User: How does a nanobody grip a site that mixes nonpolar side chains, charged groups and strand backbone in need of hydrogen bonds? My target is UPF0235 protein ENW98_07385, from Chloroflexota.

Target sequence: MLYGRPSVRMHTQIMVQVQPNASRDEVKGFQDGILRVRIAAPPVEGKANKRLIEFLSEVLHVPKTRITLKKGLSSKRKSVTIEGLTMAEISERVNSI

Starting nanobody: QVQLVETGGGSVQAGDSLTLSCAASERLTRSNVVGWYRQVPGKEREPVAALFPAFNATNYADSVEGRFTISRDNAKNTMYLRMSSLKPEDTAVYYCAAGWIRRYRLTYDYWGQGTQVTVSS

The two are predicted to dock like this:
């Protein structure tokens, strides 16, 4: 059954595994439910985190202010919250690059 | 053919916590999406939270983010909605649902009968 757009705004939380010090920013895709991403930035003083947010903003076509990193599960594995996209939309945009 | 049964609803005061449970009659797989919806009489059913095991991902309505936590126990084939800092506007019938993402579209094929949550000021 086809419905109009929902009026309820959603936040989506995903798990991202970051490989810093890469030659370029690159999405490797979901593996075992974790989004693997390479980031062209050193893992120091939040530089990799800042670049990750910038890169995800580009990939997902959402403003950086809608992307939040939850303080770490580990330095490489991060919980990321995206405001205003559903899991289905995130999956679609990741697979379209 | 999958039956979902919600339990744990009730009447509480604003600020209280409550945990809803949803037991499935058949084993759900990692490809299943499980979720909670709620409905206030006279309004459309609205999404509250969803869990996407294949993506290790969760979804929350803005109105409940930071207060509600969806989880599951695969051994018990049971999904949970842990609700804290409850507000009168959280008063609704809560429904458990199970479905899939296919071709980037979420659909829910199975629904519970609902459990009432009432939050008094």
């Amino acid at each position: 059954m086809l419905y109009g757009r929902p009026s309820v705004r959603m936040h989506t939380q995903i798990m991202v595994q970051v490989q810093p010090n890469a030659s370029r920013d690159e999405v490797k895709g979901f593996q075992d439910g974790i989004l693997r991403v390479r980031i062209a930035a050193p893992p120091v003083e939040g530089k990799a985190n800042k670049r990750l947010i910038e890169f995800l903003s580009e990939v997902l076509h959402v403003p950086k202010t809608r992307i939040t990193l939850k303080k770490g599960l580990s330095s490489k594995r991060k919980s990321v919250t995206i405001e205003g996209l559903t899991m289905a939309e995130i999956s679609e945009r990741v697979n379209s690059i | 053919q999958v039956q979902l049964v919600e339990t744990g609803g009730g009447s509480v005061q604003a600020g209280d916590s409550l945990t809803l449970s949803c037991a499935a009659s058949e084993r759900l797989t990692r490809s299943n999406v499980v979720g909670w919806y709620r409905q206030v009489p006279g309004k459309e059913r609205e999404p509250v939270a969803a869990l996407f095991p294949a993506f290790n991902a969760t979804n929350y309505a803005d109105s409940v983010e930071g207060r509600f936590t969806i989880s599951r126990d695969n051994a018990k084939n049971t999904m949970y909605l842990r609700m804290s800092s409850l507000k009168p506007e959280d008063t609704a019938v809560y429904y458990c649902a199970a479905g899939w993402i296919r071709r980037y579209r979420l659909t829910y094929d199975y629904w519970g009968q609902g459990t009432q949550v009432t939050v008094s000021s």

Advisor: It has to cover the nonpolar surface while giving polar groups partners. Numbering sequentially along each chain, binder residues 58 to 62 pair with a target strand, while CDR2 and CDR3 side chains meet a target helix. Nothing here has been made or assayed; structures and outcomes alike are computed.

User: The binder's Phe52, in CDR2, rests against Met87 of that helix. Would ordering Phe52→Pro give me a better binder?

Advisor: No, a far worse one is predicted, with no reliable binding pose. Proline removes the aromatic face and constrains the backbone, and either could unsettle the loop.

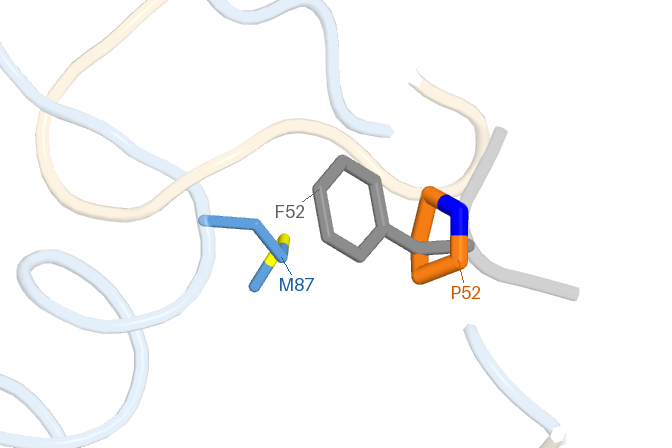
Phe52→Pro near target Met87, laid onto the earlier pose, with the old side chain gray, the new one orange and target residues blue. Each close-up shows one of several predicted models, with close polar atoms joined by dashes; a bond that most other predictions lack is treated as absent in the text.

User: In CDR2, Phe55 touches target Phe30, Met87 and Ser91, and Asn56 hydrogen-bonds to the backbone of target Asp32 and Gly33. Up, down or flat for Phe55→Gln + Asn56→Thr?

Advisor: Sharply down in the prediction. No convincing complex forms. Lost nonpolar contact or lost hydrogen bonds could be responsible; the pair doesn't separate them.

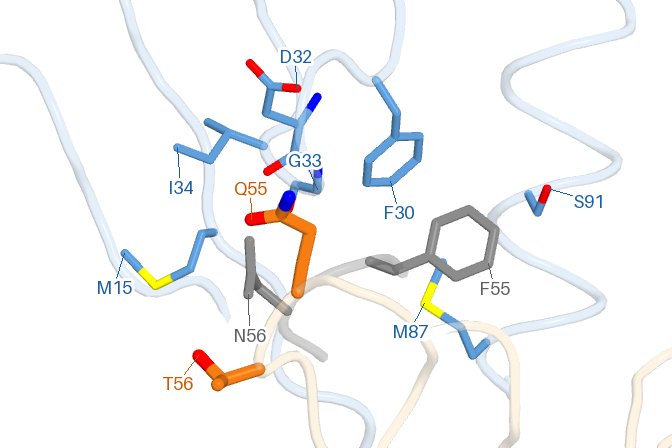
Phe55→Gln + Asn56→Thr laid onto the earlier pose, near target Phe30, Asp32, Gly33 and Met87.

User: Does Phe55→Ile alone, at that same Phe30 and Met87 patch, make a better binder?

Advisor: No, a much worse one is expected, and its placement is uncertain. Isoleucine is hydrophobic, but its short, branched shape probably cannot stand in for the ring.

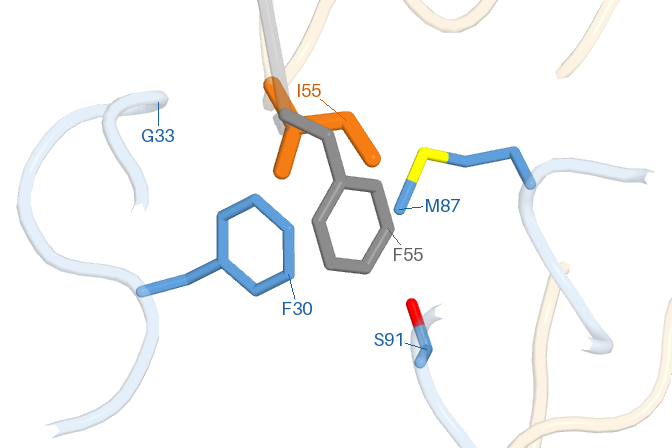
Phe55→Ile beside target Phe30, Met87 and Ser91.

User: Where does Phe55→Gly, removing that side chain altogether, stand against the starting design?

Advisor: Far behind in predicted binding, again without a dependable pose. Glycine likely leaves the patch uncovered and loosens the loop.

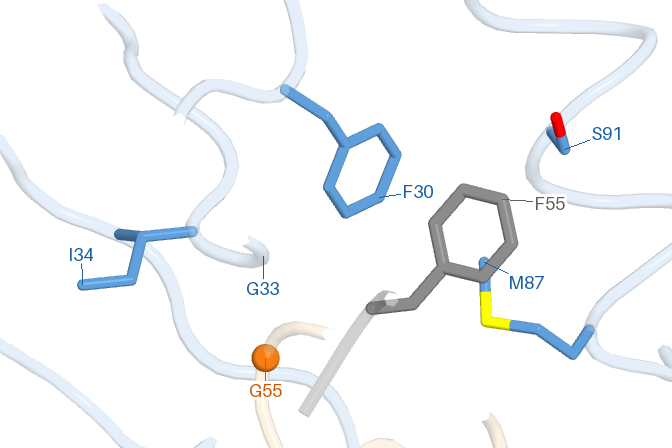
Phe55→Gly laid onto the earlier pose, near target Phe30, Met87 and Ser91.

User: Arg30 in CDR1 only grazes target Asp32. Would ordering Arg30→Glu + Phe55→Leu improve things?

Advisor: No, the predicted binder is worse. Glu30 makes no lasting contact. Leu55 keeps target Phe30 and Met87 but not Ser91, and binder Ala57 loses target Ile14. Leucine may partly replace the ring, though placing an acid near Asp32 could also cost something.

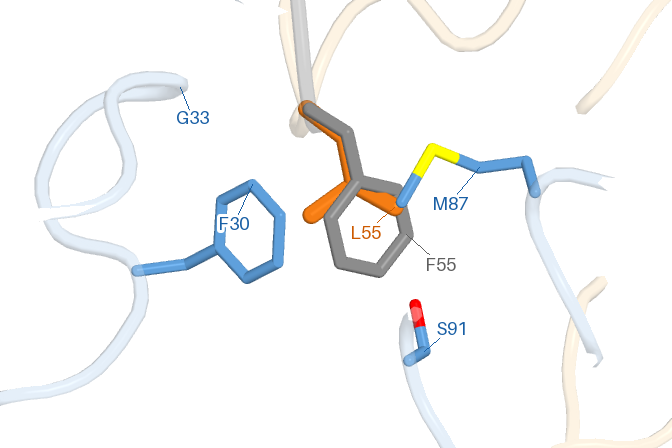
Phe55→Leu beside target Phe30, Met87 and Ser91.

User: Back at the Phe52 contact with target Met87, is Phe52→Leu up, down or flat?

Advisor: Predicted binding is far down, and no pose is trustworthy. Hydrophobicity alone seems insufficient; methionine often sits well against a flat aromatic face.

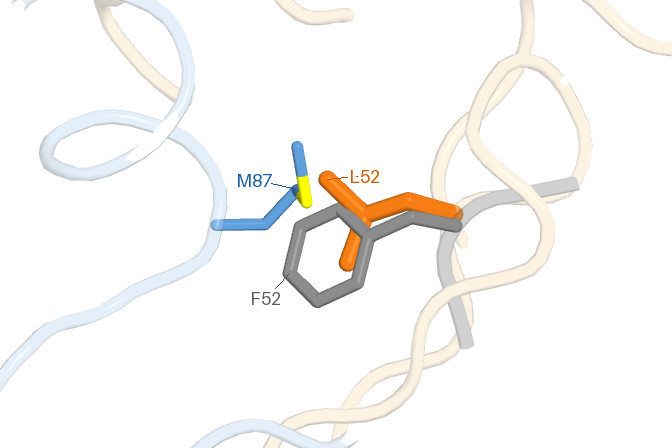
Phe52→Leu beside target Met87.

User: Both phenylalanines touch target Met87. Does Phe52→Asn + Phe55→Tyr make a better binder?

Advisor: No, a far worse one by prediction, with no settled pose. Losing the ring at 52 could suffice, so this says little about tyrosine at 55.

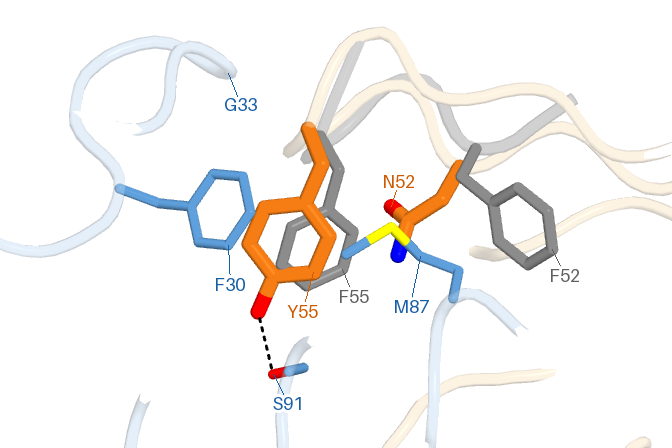
Phe52→Asn + Phe55→Tyr near target Phe30, Met87 and Ser91.

User: Thr58 in CDR2 pairs with target Gln13, backbone to backbone. Where does Thr58→Ile stand?

Advisor: About level in predicted binding, so the starting design remains the current lead. Ile58 keeps the pairing, though Ala57 loses target Ile14. A backbone bond plausibly depends little on the side chain.

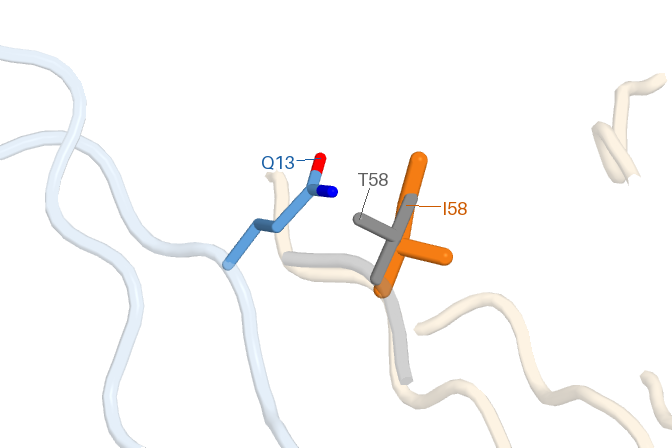
Thr58→Ile beside target Gln13.

User: Arg105 in CDR3 has no consistent target contact. Would ordering Arg105→Trp give me a better binder?

Advisor: No, a worse one is predicted. Tryptophan finds no stable partner either, so the contacts don't explain the drop.

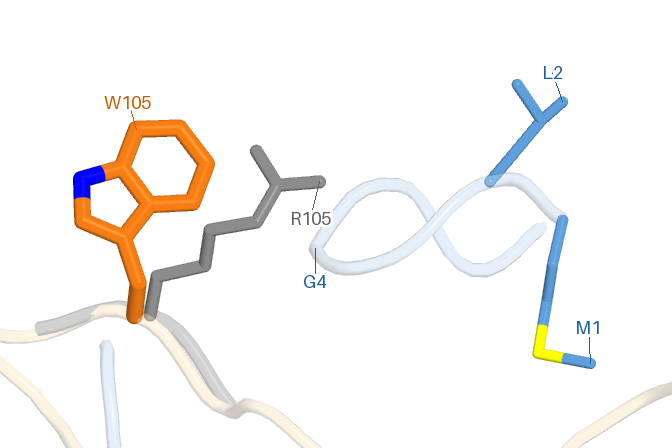
Arg105→Trp near target Met1, Leu2 and Gly4.

User: Ile101 in CDR3 sits against Ala88 on the target helix. Up, down or flat for Ile101→Leu?

Advisor: Up, in the prediction, and this candidate becomes the current lead. Leu101 touches the same Ala88. Moving the branch farther from the backbone may fit that small nonpolar surface better, though no new contact shows it.

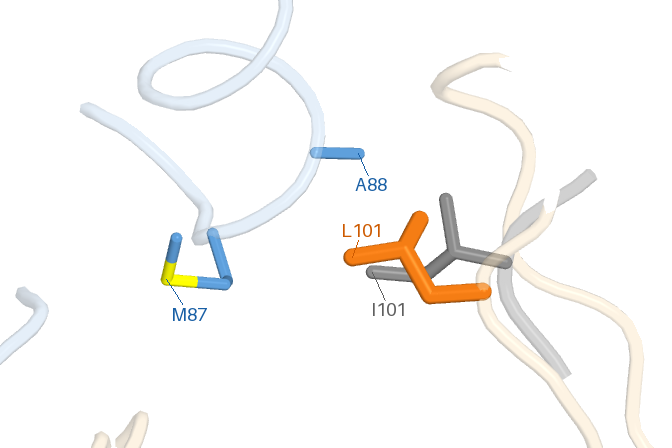
Ile101→Leu beside target Met87 and Ala88.

User: Asn59 in CDR2 touches target Met10 and hydrogen-bonds to Thr12, while Phe52 meets Met87. Does Phe52→Asn + Asn59→Phe improve the current lead?

Advisor: No, it is predicted to be far worse, with no credible pose. It removes both a ring and a hydrogen-bonding side chain, so neither substitution can be blamed alone.

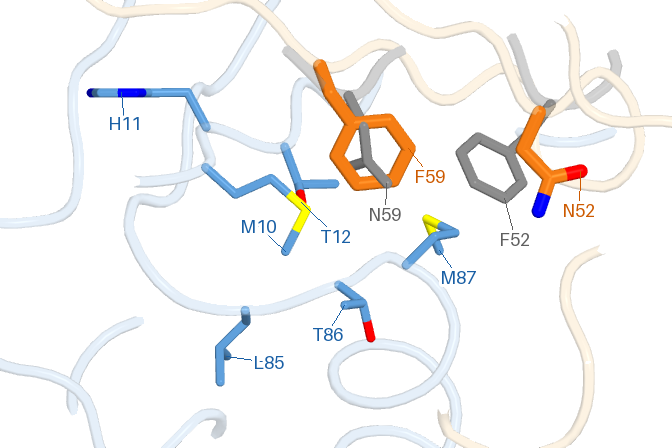
Phe52→Asn + Asn59→Phe near target Met10, Thr12 and Met87.

User: In the current lead, Arg105 just brushes target Leu2. Where does Phe52→Tyr + Arg105→Lys stand?

Advisor: Roughly level in the prediction, and it isn't carried forward. Tyr52 still lies against target Met87, and Lys105 has no regular contact. Keeping a six-membered ring and a positive charge probably changes little.

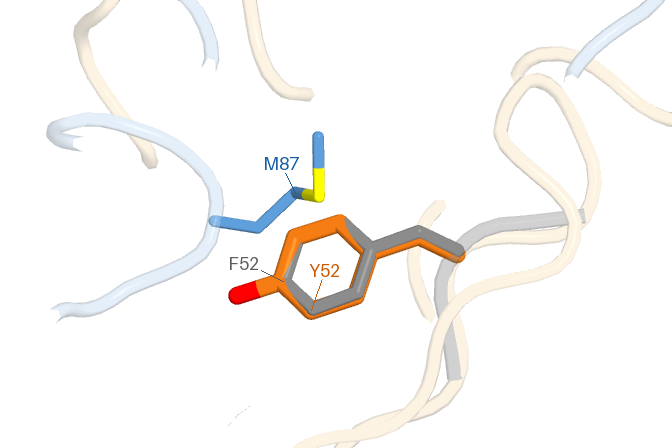
Phe52→Tyr beside target Met87.

User: Would ordering Phe52→Trp, a larger ring against target Met87, give me a better binder?

Advisor: No, a far worse one is expected, even though Trp52 reaches both Met87 and Ala88. The extra bulk may disturb how the loops seat on the helix.

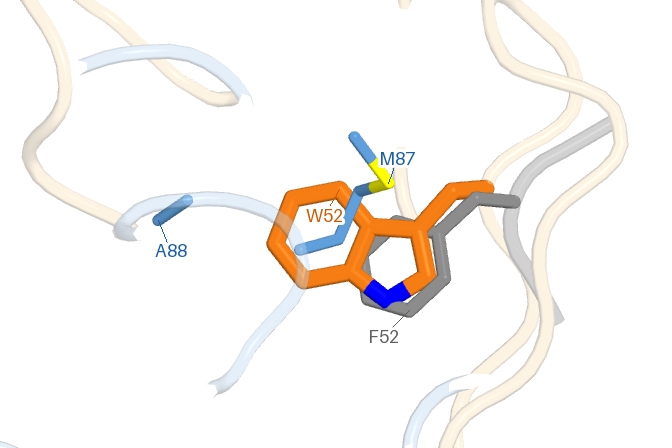
Phe52→Trp beside target Met87 and Ala88.

User: Up, down or flat for Phe52→Trp + Arg105→Tyr, changing the Met87 contact and the faint Leu2 contact together?

Advisor: Far down by prediction, with the pose now uncertain. Tyr105 offers no rescue, and Trp52 alone is enough to account for a large loss.

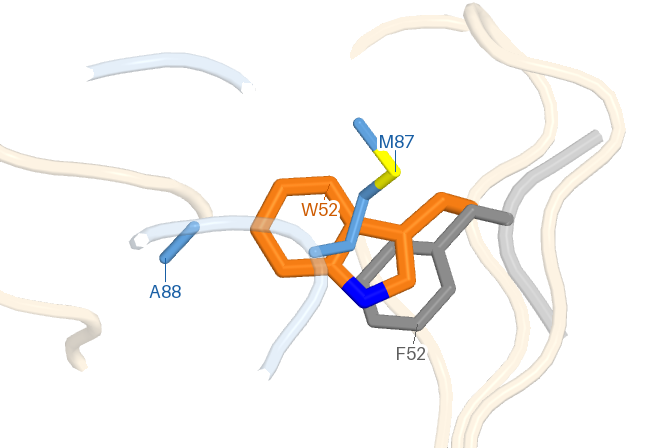
Phe52→Trp in this paired candidate, near target Met87 and Ala88.

User: Tyr108 in CDR3 only skims target Tyr3. Does Tyr108→Ile make a better binder?

Advisor: No, predicted binding is about the same, and the current lead stays. Ile108 makes no persistent contact, suggesting that the light touch contributes little.

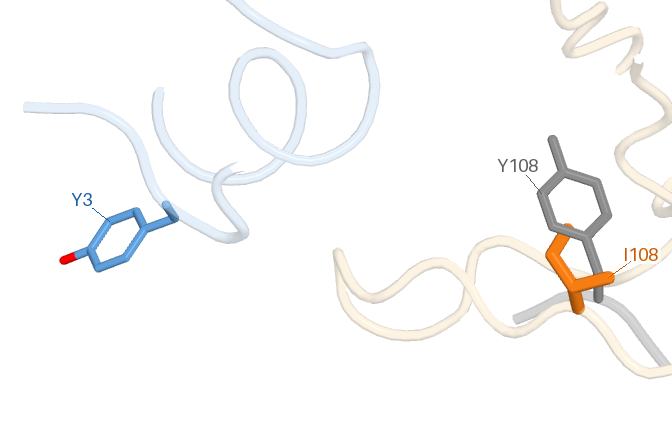
Tyr108→Ile near target Tyr3.

User: Leu101 rests on target Ala88. Where does Leu101→Asn stand?

Advisor: Far behind the current lead in the prediction. Asn101 no longer holds that contact. It is close to leucine in size, so the likely trouble is a polar amide facing alanine's methyl group.

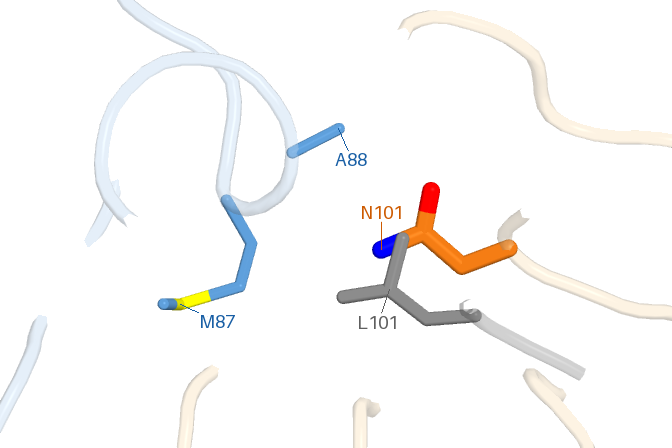
Leu101→Asn near target Met87 and Ala88.

User: Thr58 pairs with target Gln13, and Tyr104 in CDR3 lies against target Ser91 and Glu92. Would ordering Thr58→Val + Tyr104→His give me a better binder?

Advisor: Yes, a better one is predicted, and both substitutions join Leu101 in the current lead. Val58 keeps the backbone pairing. His104 retains both helix contacts, adds a hydrogen bond to Ser91 and reaches Asn95. A compact polar ring plausibly suits this polar stretch, but neither substitution is isolated, so the gain belongs to the pair.

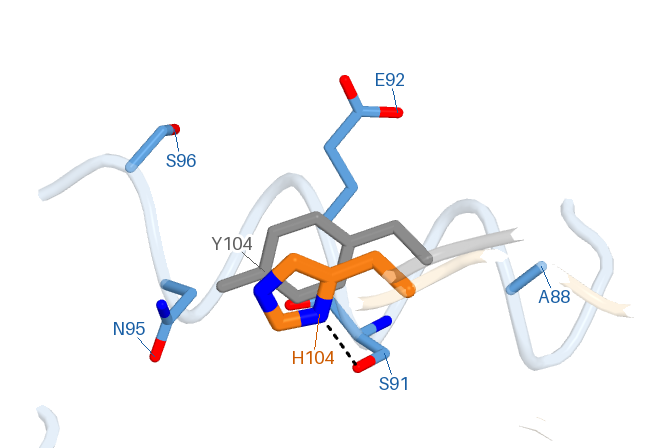
Tyr104→His beside target Ser91, Glu92 and Asn95.

User: With Phe52 still on target Met87, is Phe52→Ile up, down or flat?

Advisor: Steeply down in predicted binding. Ile52 touches Met87, but His104 loses target Ser91, hydrogen bond included, and Asn95. The ring at 52 may help position CDR3 on the helix.

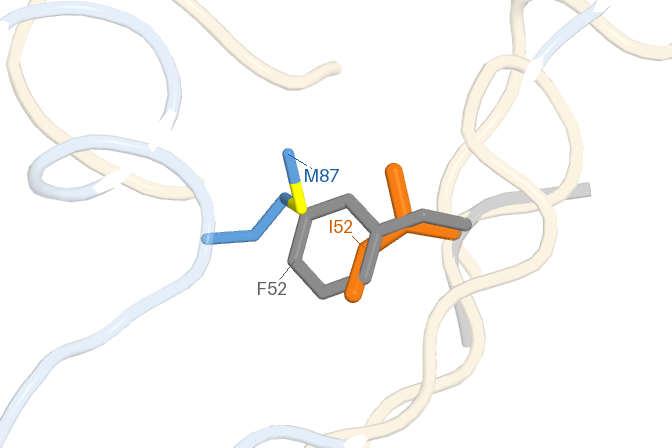
Phe52→Ile beside target Met87.

User: The binder's Asn32 in CDR1 has no stable contact, and Val58 pairs with target Gln13. Does Asn32→His + Val58→Glu make a better binder?

Advisor: No, it is predicted to be about the same and isn't kept. His32 stays unengaged and Glu58 preserves the pairing, although Ala57 loses target Met87 and Asn59 loses its bond to target Thr12. Position 58 again appears to work through its backbone.

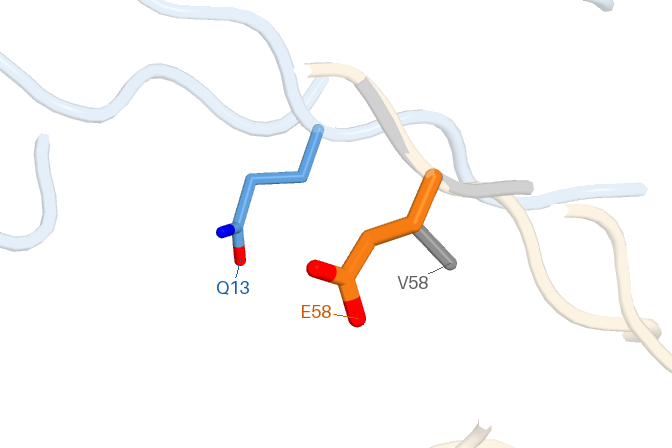
Val58→Glu beside target Gln13.

User: Which design is best overall?

Advisor: The one carrying Thr58→Val + Ile101→Leu + Tyr104→His. It is predicted to bind far better than the start, with a confidently modelled interface.

Final sequence: QVQLVETGGGSVQAGDSLTLSCAASERLTRSNVVGWYRQVPGKEREPVAALFPAFNAVNYADSVEGRFTISRDNAKNTMYLRMSSLKPEDTAVYYCAAGWLRRHRLTYDYWGQGTQVTVSS

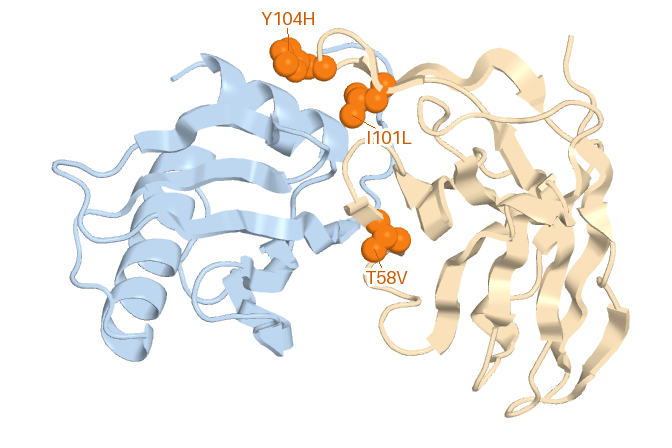
The final complex, with the target pale blue, the binder pale orange and side chains that differ from the start as orange spheres.

User: What does this target want from a binder?

Advisor: The predictions favor nonpolar cover around target Met87 and Ala88: a six-membered aromatic ring at binder position 52, phenylalanine at 55 reaching target Phe30, and leucine at 101. Farther along the helix they favor His104 against target Ser91, Glu92 and Asn95, as modelled together with Val58.

Along the strand, binder positions 58, 60 and 62 pair with the backbone of target Gln13, His11 and Arg9, and 58 tolerates varied side chains. Asn56 and Asn59 supply hydrogen bonds, and framework Glu46 and Pro47 cover target Val8, though none of these four is varied alone.

The predictions argue against proline, aliphatic side chains or tryptophan at 52, glycine or isoleucine at 55, asparagine at 101 and tryptophan at 105.